# How a Nanobody Meets a Nucleotidyltransferase Domain: Worked Questions

The target is a nucleotidyltransferase domain-containing protein from Chloroflexota, a member of a broad enzyme family that transfers nucleotide groups. The binder is a nanobody, a single antibody domain that makes contact mainly through three loops, CDR1 to CDR3. Residues are counted sequentially along each chain.

Target sequence: MSAKPFDTSVLDAALERERLALERERRQVVDRVLHLLDRWGPVYGIRSAYLFGSVARPGRFRQNSDVDLAVEQIDSQSFFRAWGHLSAELGRSLDLVELAHCPFAAKIRREGIEWTQST

Starting binder sequence: QVQLQESGGGLVQAGSSLRLACAATGSFSSLAQMGWYRQAPGKQRGMVAIIYGDGYKLYADSVKGRFTISRDNAKNTVYLQMNSLKPEDTATYYCHALFLEDEDGEEDYYSYWGQGTQVTVSS

Computed backbone of the complex, before any changes:
């Protein structure tokens, strides 16, 4: 008889449960950001935005991942207030990026989760 | 991978100046932004100043005209020149950067935080 392999089934199940929990949390964060943008985006002059980075990618999100949010336009006087308000509501570090100044804006637009203010 | 190391903090009297530095070490393909954030005890972390990869700069209203952000591209170092310091500027100052890096043949987005440097302004 061949040698019995190690049984890793308990560890495998724990890792899978953690993976599923992180994926649920990622989706909840995405939904929360989209909700906040619906409610507060226009107040700050945000009409179009993209979630990008780990929050936008299944399997990439971690417990302490930042939320990466890119905006097409934002009132310059509102940038710091929007950052402070949104990060407080999310309870997470927020990266707020203006696409007009981002050298990889096209990649973000292609890969990101888009939000637009539309009727 | 990239590491951020802050320096230049200290204890100074109101009206003094300090210059913070944040050196980025490692390799990356593109920089979206670097910036300075600060957090005082019992307060939420706040943005202070941002410099984008194209050199465009943003400042919080509370520091406009007193603080200047700059970047030395040759050294991958961002500076915060802080003039006319006030006790309200007392905080731990953190450097932050967002890069696009090539990892194993794929480009991806990476966000990094420094360890923080203390600035204390006495009246």
């Amino acid at each position: 008889m061949s040698a019995k392999p190690f049984d890793t089934s308990v560890l495998d199940a724990a890792l899978e449960r953690e993976r599923l929990a992180l994926e649920r949390e990622r989706r909840q964060v995405v939904d929360r950001v989209l909700h906040l943008l619906d409610r507060w985006g226009p107040v700050y002059g945000i009409r179009s935005a993209y979630l990008f980075g780990s929050v936008a990618r299944p399997g990439r999100f971690r417990q302490n991942s930042d939320v990466d949010l890119a905006v097409e336009q934002i009132d310059s006087q509102s940038f710091f207030r929007a950052w402070g308000h949104l990060s407080a509501e999310l309870g997470r570090s927020l990266d707020l990026v203006e696409l007009a100044h981002c050298p990889f804006a096209a990649k973000i637009r292609r890969e990101g989760i888009e939000w637009t203010q539309s009727t | 991978q990239v590491q951020l190391q802050e320096s230049g903090g200290g204890l100074v009297q109101a009206g003094s100046s300090l210059r913070l530095a944040c050196a980025a070490t490692g390799s990356f393909s593109s920089l979206a932004q670097m910036g300075w954030y600060r957090q005082a005890p019992g307060k939420q972390r706040g943005m202070v100043a941002i410099i984008y990869g194209d050199g465009y700069k943003l400042y919080a209203d509370s520091v406009k005209g007193r603080f200047t952000i700059s970047r030395d591209n040759a050294k991958n170092t961002v500076y915060l020149q802080m003039n006319s310091l006030k006790p309200e500027d007392t905080a731990t100052y953190y450097c932050h950067a967002l890069f696009l890096e090539d990892e194993d043949g794929e480009e991806d987005y990476y966000s990094y935080w420094g360890q923080g440097t203390q600035v204390t302004v006495s009246s």

The target's site mixes several surfaces. Helix residues F79, F80 and W83 form a greasy patch; the strand from L94 to E98 carries acidic D95 and E98, with D68 nearby. Loops add F52, the basic pair R57 and R60, and the stretch from A100 to F104. K107 and I108 lie on a neighboring helix.

Every structure and outcome below is computed, not measured, and may be mistaken. Each trial alters the running best; a variant replaces it only when predicted to bind better.

## CDR1 and CDR2 over the strand and helices

How does predicted binding shift, if at all, with the L31M/A32P/Y52D variant? It shifts downward, by a large margin. In the running best, the binder's A32 packs on the target's F104, L31 lies near P103 and F104, and Y52 hydrogen-bonds to E98 while packing on E98 and H101. The variant has no dependable modelled placement, so its new contacts can't be read. One likely problem is charge: D52 would put an acid near the target's acidic E98. The three replacements are not separated.

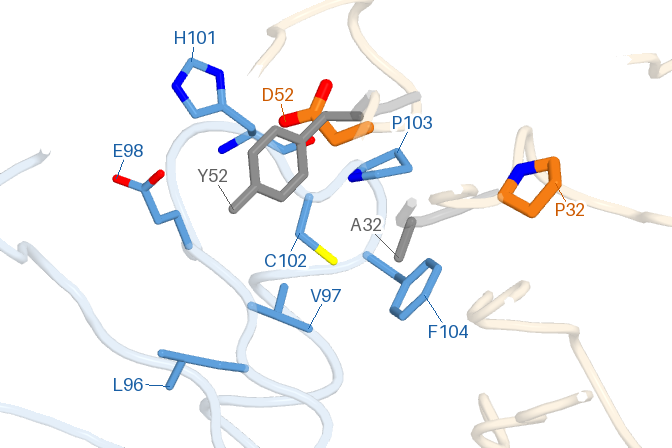
Binder replacements Y52D and A32P, old side chains gray and new ones orange, near target residues E98, H101 and F104 in blue. Each close-up shows one of several predicted models, with close polar atoms joined by dashes; a bond that most other predictions lack is treated as absent in the text.

Would L58V be a gain or a loss for predicted binding to the target? A gain, and it becomes the running best. The binder's L58, in CDR2, packs on the target's F79 and F80; V58 keeps only F79. Nearby, the binder's D61 now packs on F80 and forms a salt bridge with R81, while Y52 shifts its hydrogen bond from E98's side chain to its backbone. The smaller valine may leave room for these neighboring contacts.

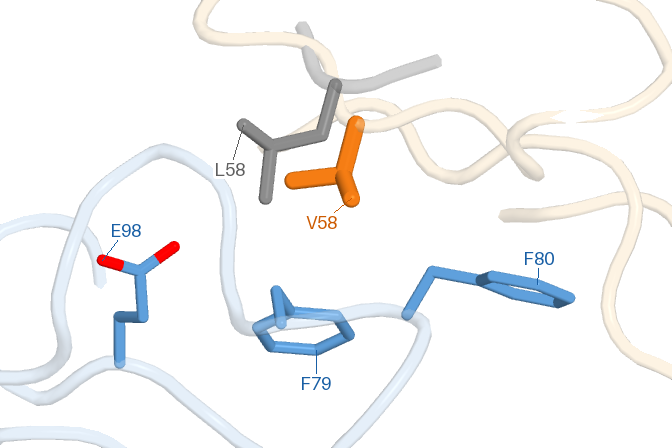
The binder's L58V replacement beside target residues F79, F80 and E98.

Should the A32L/Y56R/V58L variant be considered a downgrade from the running best? Yes, a large one by prediction. Before the change, the binder's A32 packs on the target's F104, Y56 on H101 and V58 on F79. No trustworthy arrangement emerges for the variant, so what replaces those contacts is unknown. Added bulk at 32 and 58 may fit poorly, but the trial cannot divide the blame among its three replacements.

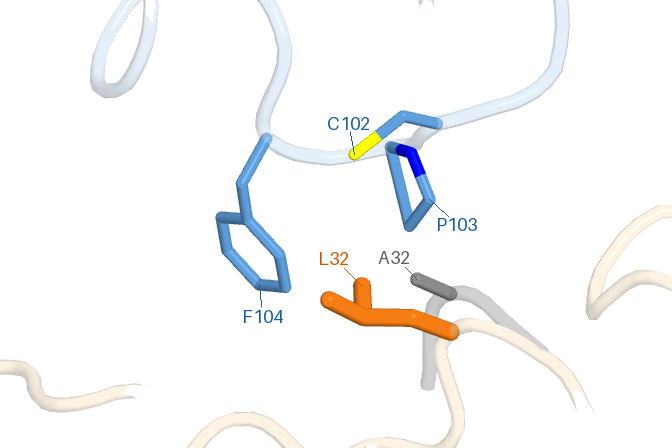
The binder's A32L replacement near target residues C102, P103 and F104.

Suppose S30I is about to be dropped from the panel: would that mean missing a better binder? No, it is predicted to bind about the same, and the running best stays. The binder's S30 packs on the target's F104; I30 reaches P103 as well, and the binder's Y109 gains a hydrogen bond to K107's backbone. The extra greasy contact at this edge appears to add little.

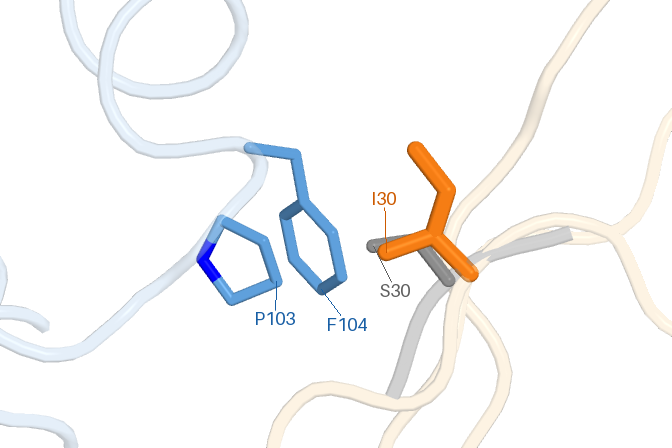
The binder's S30I replacement beside target residues P103 and F104.

## CDR3 at the basic loop, and CDR1 again

Should D54N/D108Y/Y109R be prioritized when choosing which binders to make? No; predicted binding falls sharply. In the running best, the binder's D54 hydrogen-bonds to the target's H101, and D108 forms salt bridges with R57 and R60. Y109 packs across F52, G53, R57, F104, K107 and I108 and hydrogen-bonds to E111. The variant's contacts cannot be read reliably. A plausible reason for the loss is charge: an acid disappears opposite two arginines, and a new arginine arrives near R57 and K107. The replacements' separate effects remain unknown.

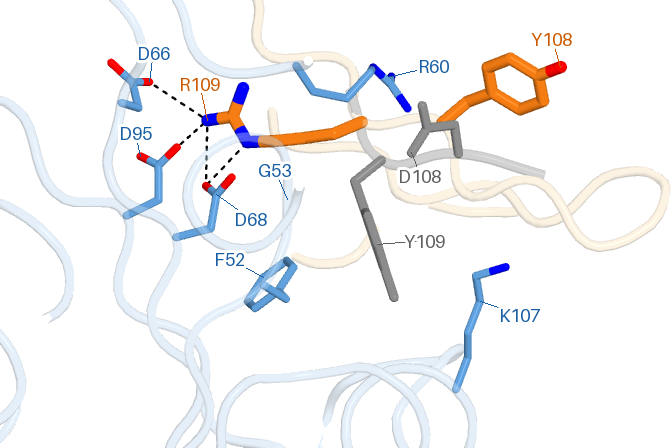
Binder replacements Y109R and D108Y near target residues F52, G53, R60 and K107.

Is this a worse binder after A32W than the running best is? Yes, far worse by prediction. The binder's A32 touches only the target's F104, whereas W32 packs on V97, C102, P103 and F104. Yet the binder's Y109 loses its hydrogen bond to E111. More contact does not rescue this replacement; the large ring is probably too bulky for a place that suits alanine.

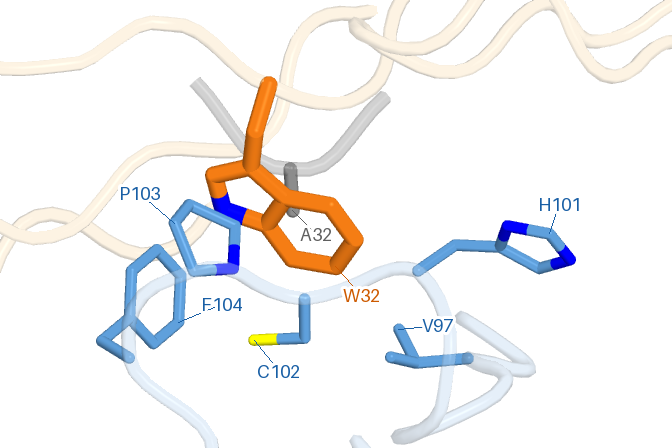
The binder's A32W replacement among target residues V97, C102, P103 and F104.

## The CDR3 leucine beside F52

How does predicted binding shift, if at all, with the L98V variant? It shifts downward, strongly. The binder's L98 packs on the target's F52; V98 packs on D95 instead. The binder's H96 also packs on D95, and Y109 gains a hydrogen bond to I108's backbone, but neither makes up the difference. The likely cost is a greasy side chain trading an aromatic partner for an acidic one.

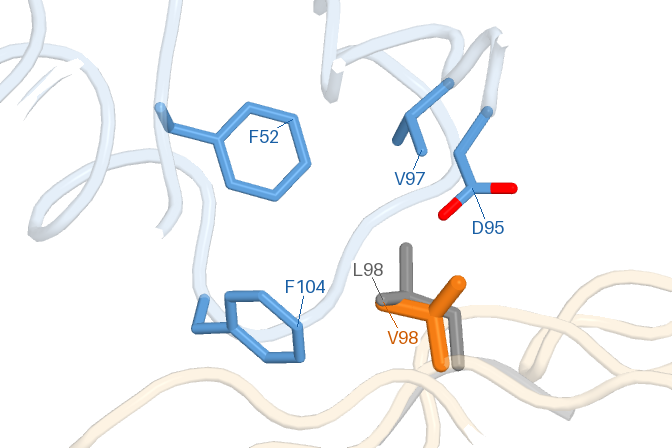
The binder's L98V replacement near target residues F52, D95, V97 and F104.

Would L98M be a gain or a loss for predicted binding? A loss, and again a large one. M98 also gives up the target's F52, where the running best's L98 packs, and rests against D95. Methionine is longer than valine but ends in the same mismatch, so greasiness alone seems insufficient here.

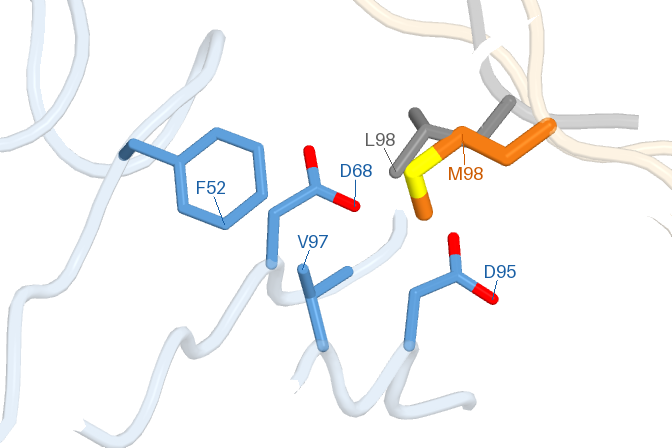
The binder's L98M replacement near target residues F52, D68, D95 and V97.

## CDR2 between E98 and H101

Should the Y52R variant be considered a downgrade from the running best? Yes, a plain one by prediction. The binder's Y52 hydrogen-bonds to the backbone of the target's E98 and packs on H101. R52 keeps H101, adds packing on F79 and E98, and forms a salt bridge with E98; the binder's Q33 also gains a hydrogen bond to L96's backbone. The visible contacts therefore don't explain the decline, though arginine does lack tyrosine's aromatic ring.

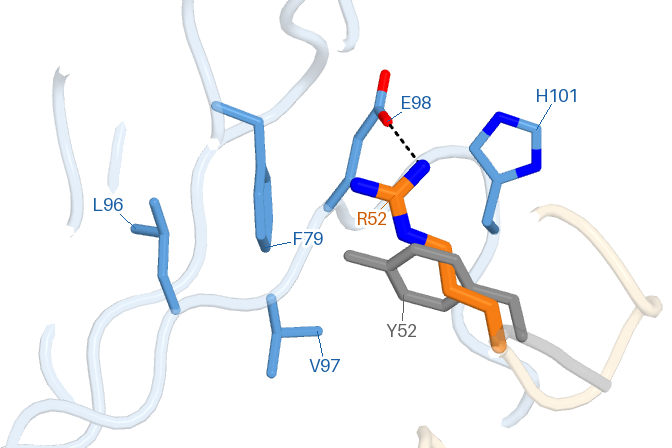
The binder's Y52R replacement among target residues F79, L96, E98 and H101.

Suppose Y52L is about to be dropped: would a better binder be missed? No; its predicted binding declines plainly. L52 still packs on the target's H101 but cannot make Y52's side-chain hydrogen bond to E98's backbone. Gains elsewhere, with the binder's Q33 bonding to L96's backbone, G53 to H101 backbone to backbone, and Y56 packing on S76, do not compensate. Losing tyrosine's polar group is a likely cost.

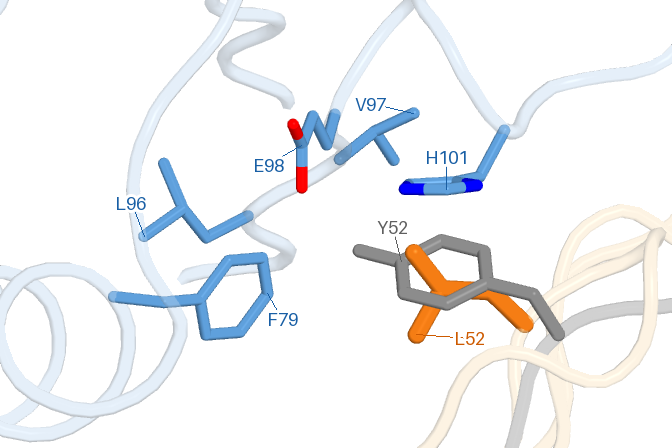
The binder's Y52L replacement among target residues F79, L96, E98 and H101.

## Polar contacts and the CDR3 aromatic

Should D54N/Y56R/S111A be prioritized? No; predicted binding falls by a large margin. The binder's D54 and Y56 both lose their contact with the target's H101. S111 hydrogen-bonds to D66 and D95, while A111 merely comes near D68 and D95. The binder's Y52 and H96 also lose their hydrogen bonds to E98's backbone and D95. Alanine cannot replace serine's side-chain hydrogen bonds, a likely part of the loss, but the three replacements remain entangled.

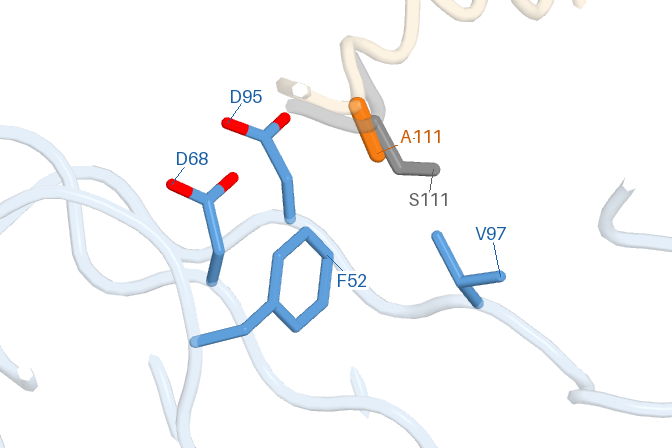
The binder's S111A replacement near target residues F52, D68, D95 and V97.

Is this a worse binder after Y109L than the running best is? Yes, far worse by prediction. The binder's Y109 packs on the target's F52, G53, R57, F104, K107 and I108 and hydrogen-bonds to E111. The leucine variant has no reliable modelled placement, so its contacts stay unknown. Loss of the aromatic ring is a reasonable suspect.

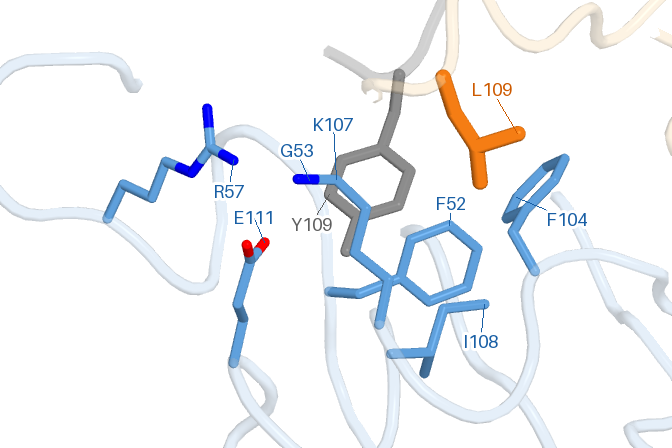
The binder's Y109L replacement near target residues F52, F104, K107, I108 and E111.

How does predicted binding shift, if at all, with Y56V/V58R/Y109F? It shifts upward, and this variant becomes the running best. The binder's V56 still packs on the target's H101. R58 exchanges F79 for F80 and forms a salt bridge with E98. F109 keeps F52, F104, K107 and I108 but gives up G53, R57 and the hydrogen bond to E111. Y52 and Q33 gain polar contacts with E98 and L96's backbone, while S30 loses F104 and D61 loses R81. The new opposite-charge pair at 58 may help, but the gain belongs to the trio.

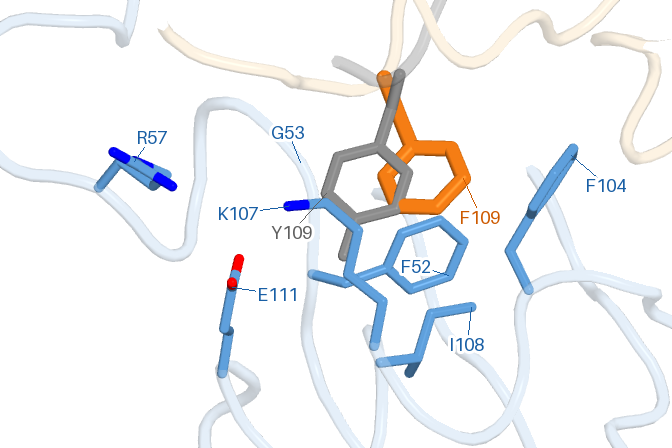
The binder's Y109F replacement near target residues F52, F104, K107, I108 and E111.

## Loop edges and the acidic strand

Would L31V be a gain or a loss for predicted binding? A gain, and V31 is carried forward. Both side chains make only marginal contact with the target's P103 and F104. Elsewhere, the binder's R58 gains packing on S76, while Y52 loses V97 and S111 loses its packing on D66. These contacts don't explain the improvement.

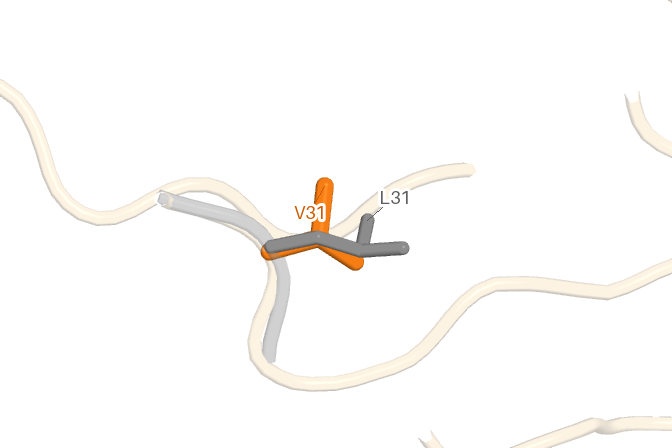
The binder's L31V replacement, with no target residue close enough to be drawn.

Should I50K/E106V/Y110P be considered a downgrade? Yes, a large one by prediction. The binder's K50 keeps I50's packing on the target's F79 and adds a salt bridge with D95 and a hydrogen bond to L96's backbone. But E106 loses its salt bridge with R57, Y110 its hydrogen bond to R60, and E107 its backbone hydrogen bond to K107. Losing the acid opposite R57 is a likely cost, though the trial doesn't isolate it.

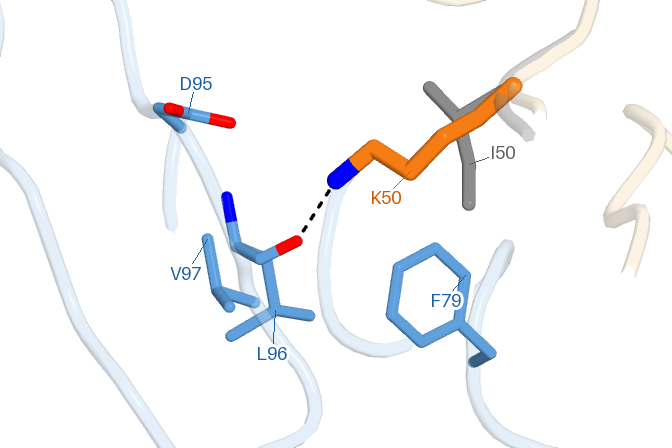
The binder's I50K replacement among target residues F79, D95, L96 and V97.

Suppose V56Y is about to be dropped: would a better binder be missed? No; predicted binding declines plainly. Y56 packs on the target's H101 just as V56 does. However, the binder's Q33 loses L96's backbone, Y52 exchanges E98's backbone for L96's, and Y110 loses R60. The larger ring may disturb this network, which favors valine in the present setting.

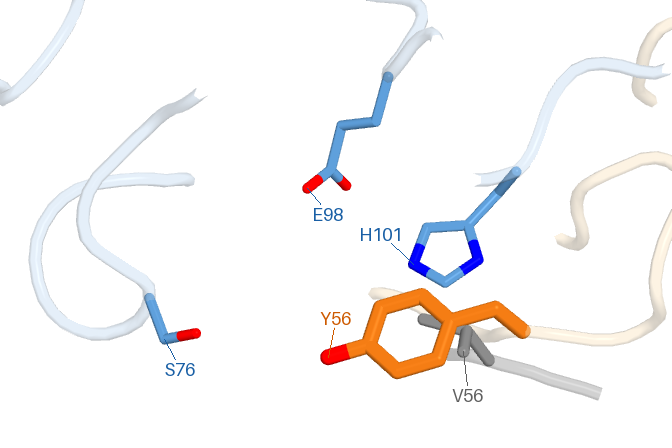
The binder's V56Y replacement beside target residues S76, E98 and H101.

Should L98R be prioritized? No; predicted binding falls plainly. R98 retains L98's packing on the target's F52 and adds salt bridges with D68 and D95. Meanwhile the binder's H96 loses its hydrogen bond to D95, Q33 loses L96's backbone and R58 loses S76. The new charge may compete with H96 for D95, so keeping F52 is not enough.

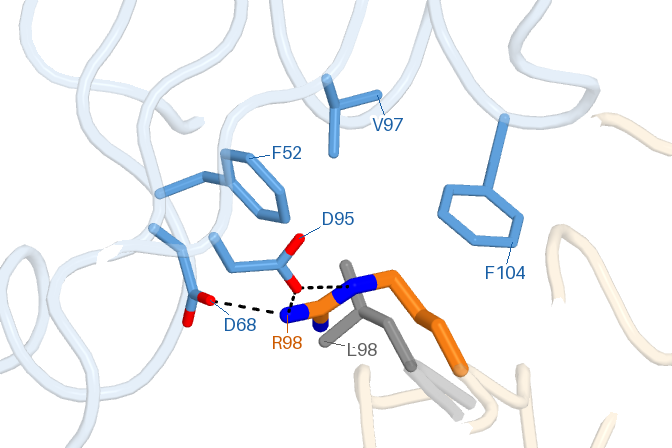
The binder's L98R replacement among target residues F52, D68, D95 and V97.

Is this a worse binder after E103D than the running best is? No, it is predicted to bind about the same, so E103 stays. Either acid forms a salt bridge with the target's R60. Retaining the negative charge probably explains the small effect.

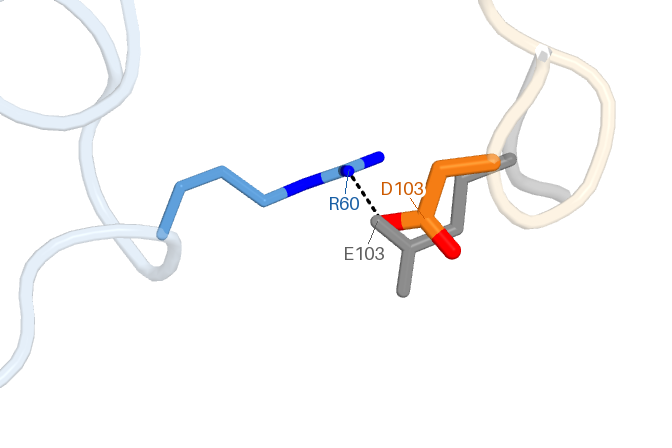
The binder's E103D replacement beside target residue R60.

## The finished interface

The overall best is the L31V variant of the running best, which differs from the start by L31V/Y56V/L58R/Y109F and is predicted to bind far better.

Final binder sequence: QVQLQESGGGLVQAGSSLRLACAATGSFSSVAQMGWYRQAPGKQRGMVAIIYGDGVKRYADSVKGRFTISRDNAKNTVYLQMNSLKPEDTATYYCHALFLEDEDGEEDFYSYWGQGTQVTVSS

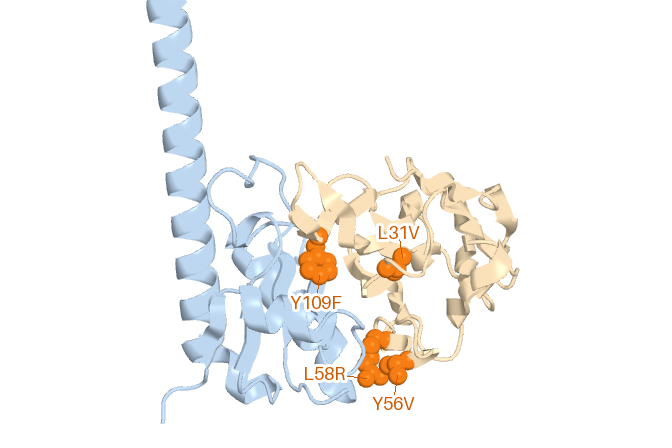
The whole final complex, with the target pale blue, the binder pale orange and the side chains that differ from the start shown as orange spheres.

## What this target wants from a binder

The predictions favor a small residue at binder position 32, beside the target's F104: tryptophan alone is costly, and proline and leucine appear only in losing combinations. Position 31 favors valine over leucine for reasons the contacts don't reveal, while position 30 tolerates serine or isoleucine.

Tyrosine is favored at 52, between E98 and H101; arginine and leucine each do worse alone. Valine is favored at 56 in the final setting. At 58, valine beats leucine at first, and arginine later joins a winning trio, where it pairs with E98.

In CDR3, leucine at 98 is favored over valine, methionine and arginine. An aromatic residue seems to suit 109: leucine fails alone, while phenylalanine succeeds within a trio. Acids at 103, 106 and 108 face the target's R57 and R60; aspartate serves as well as glutamate at 103, but the costs of losing 106 or 108 are not isolated. D54 and S111 offer hydrogen bonds worth keeping, with the same caution.

What to avoid, then, is bulk at 32, an acid near E98, and the loss of negative charge opposite the arginines, though the last two rest on combined replacements. A new salt bridge or wider contact is no guarantee: Y52R, L98R and A32W each gain contacts and are still predicted to bind worse.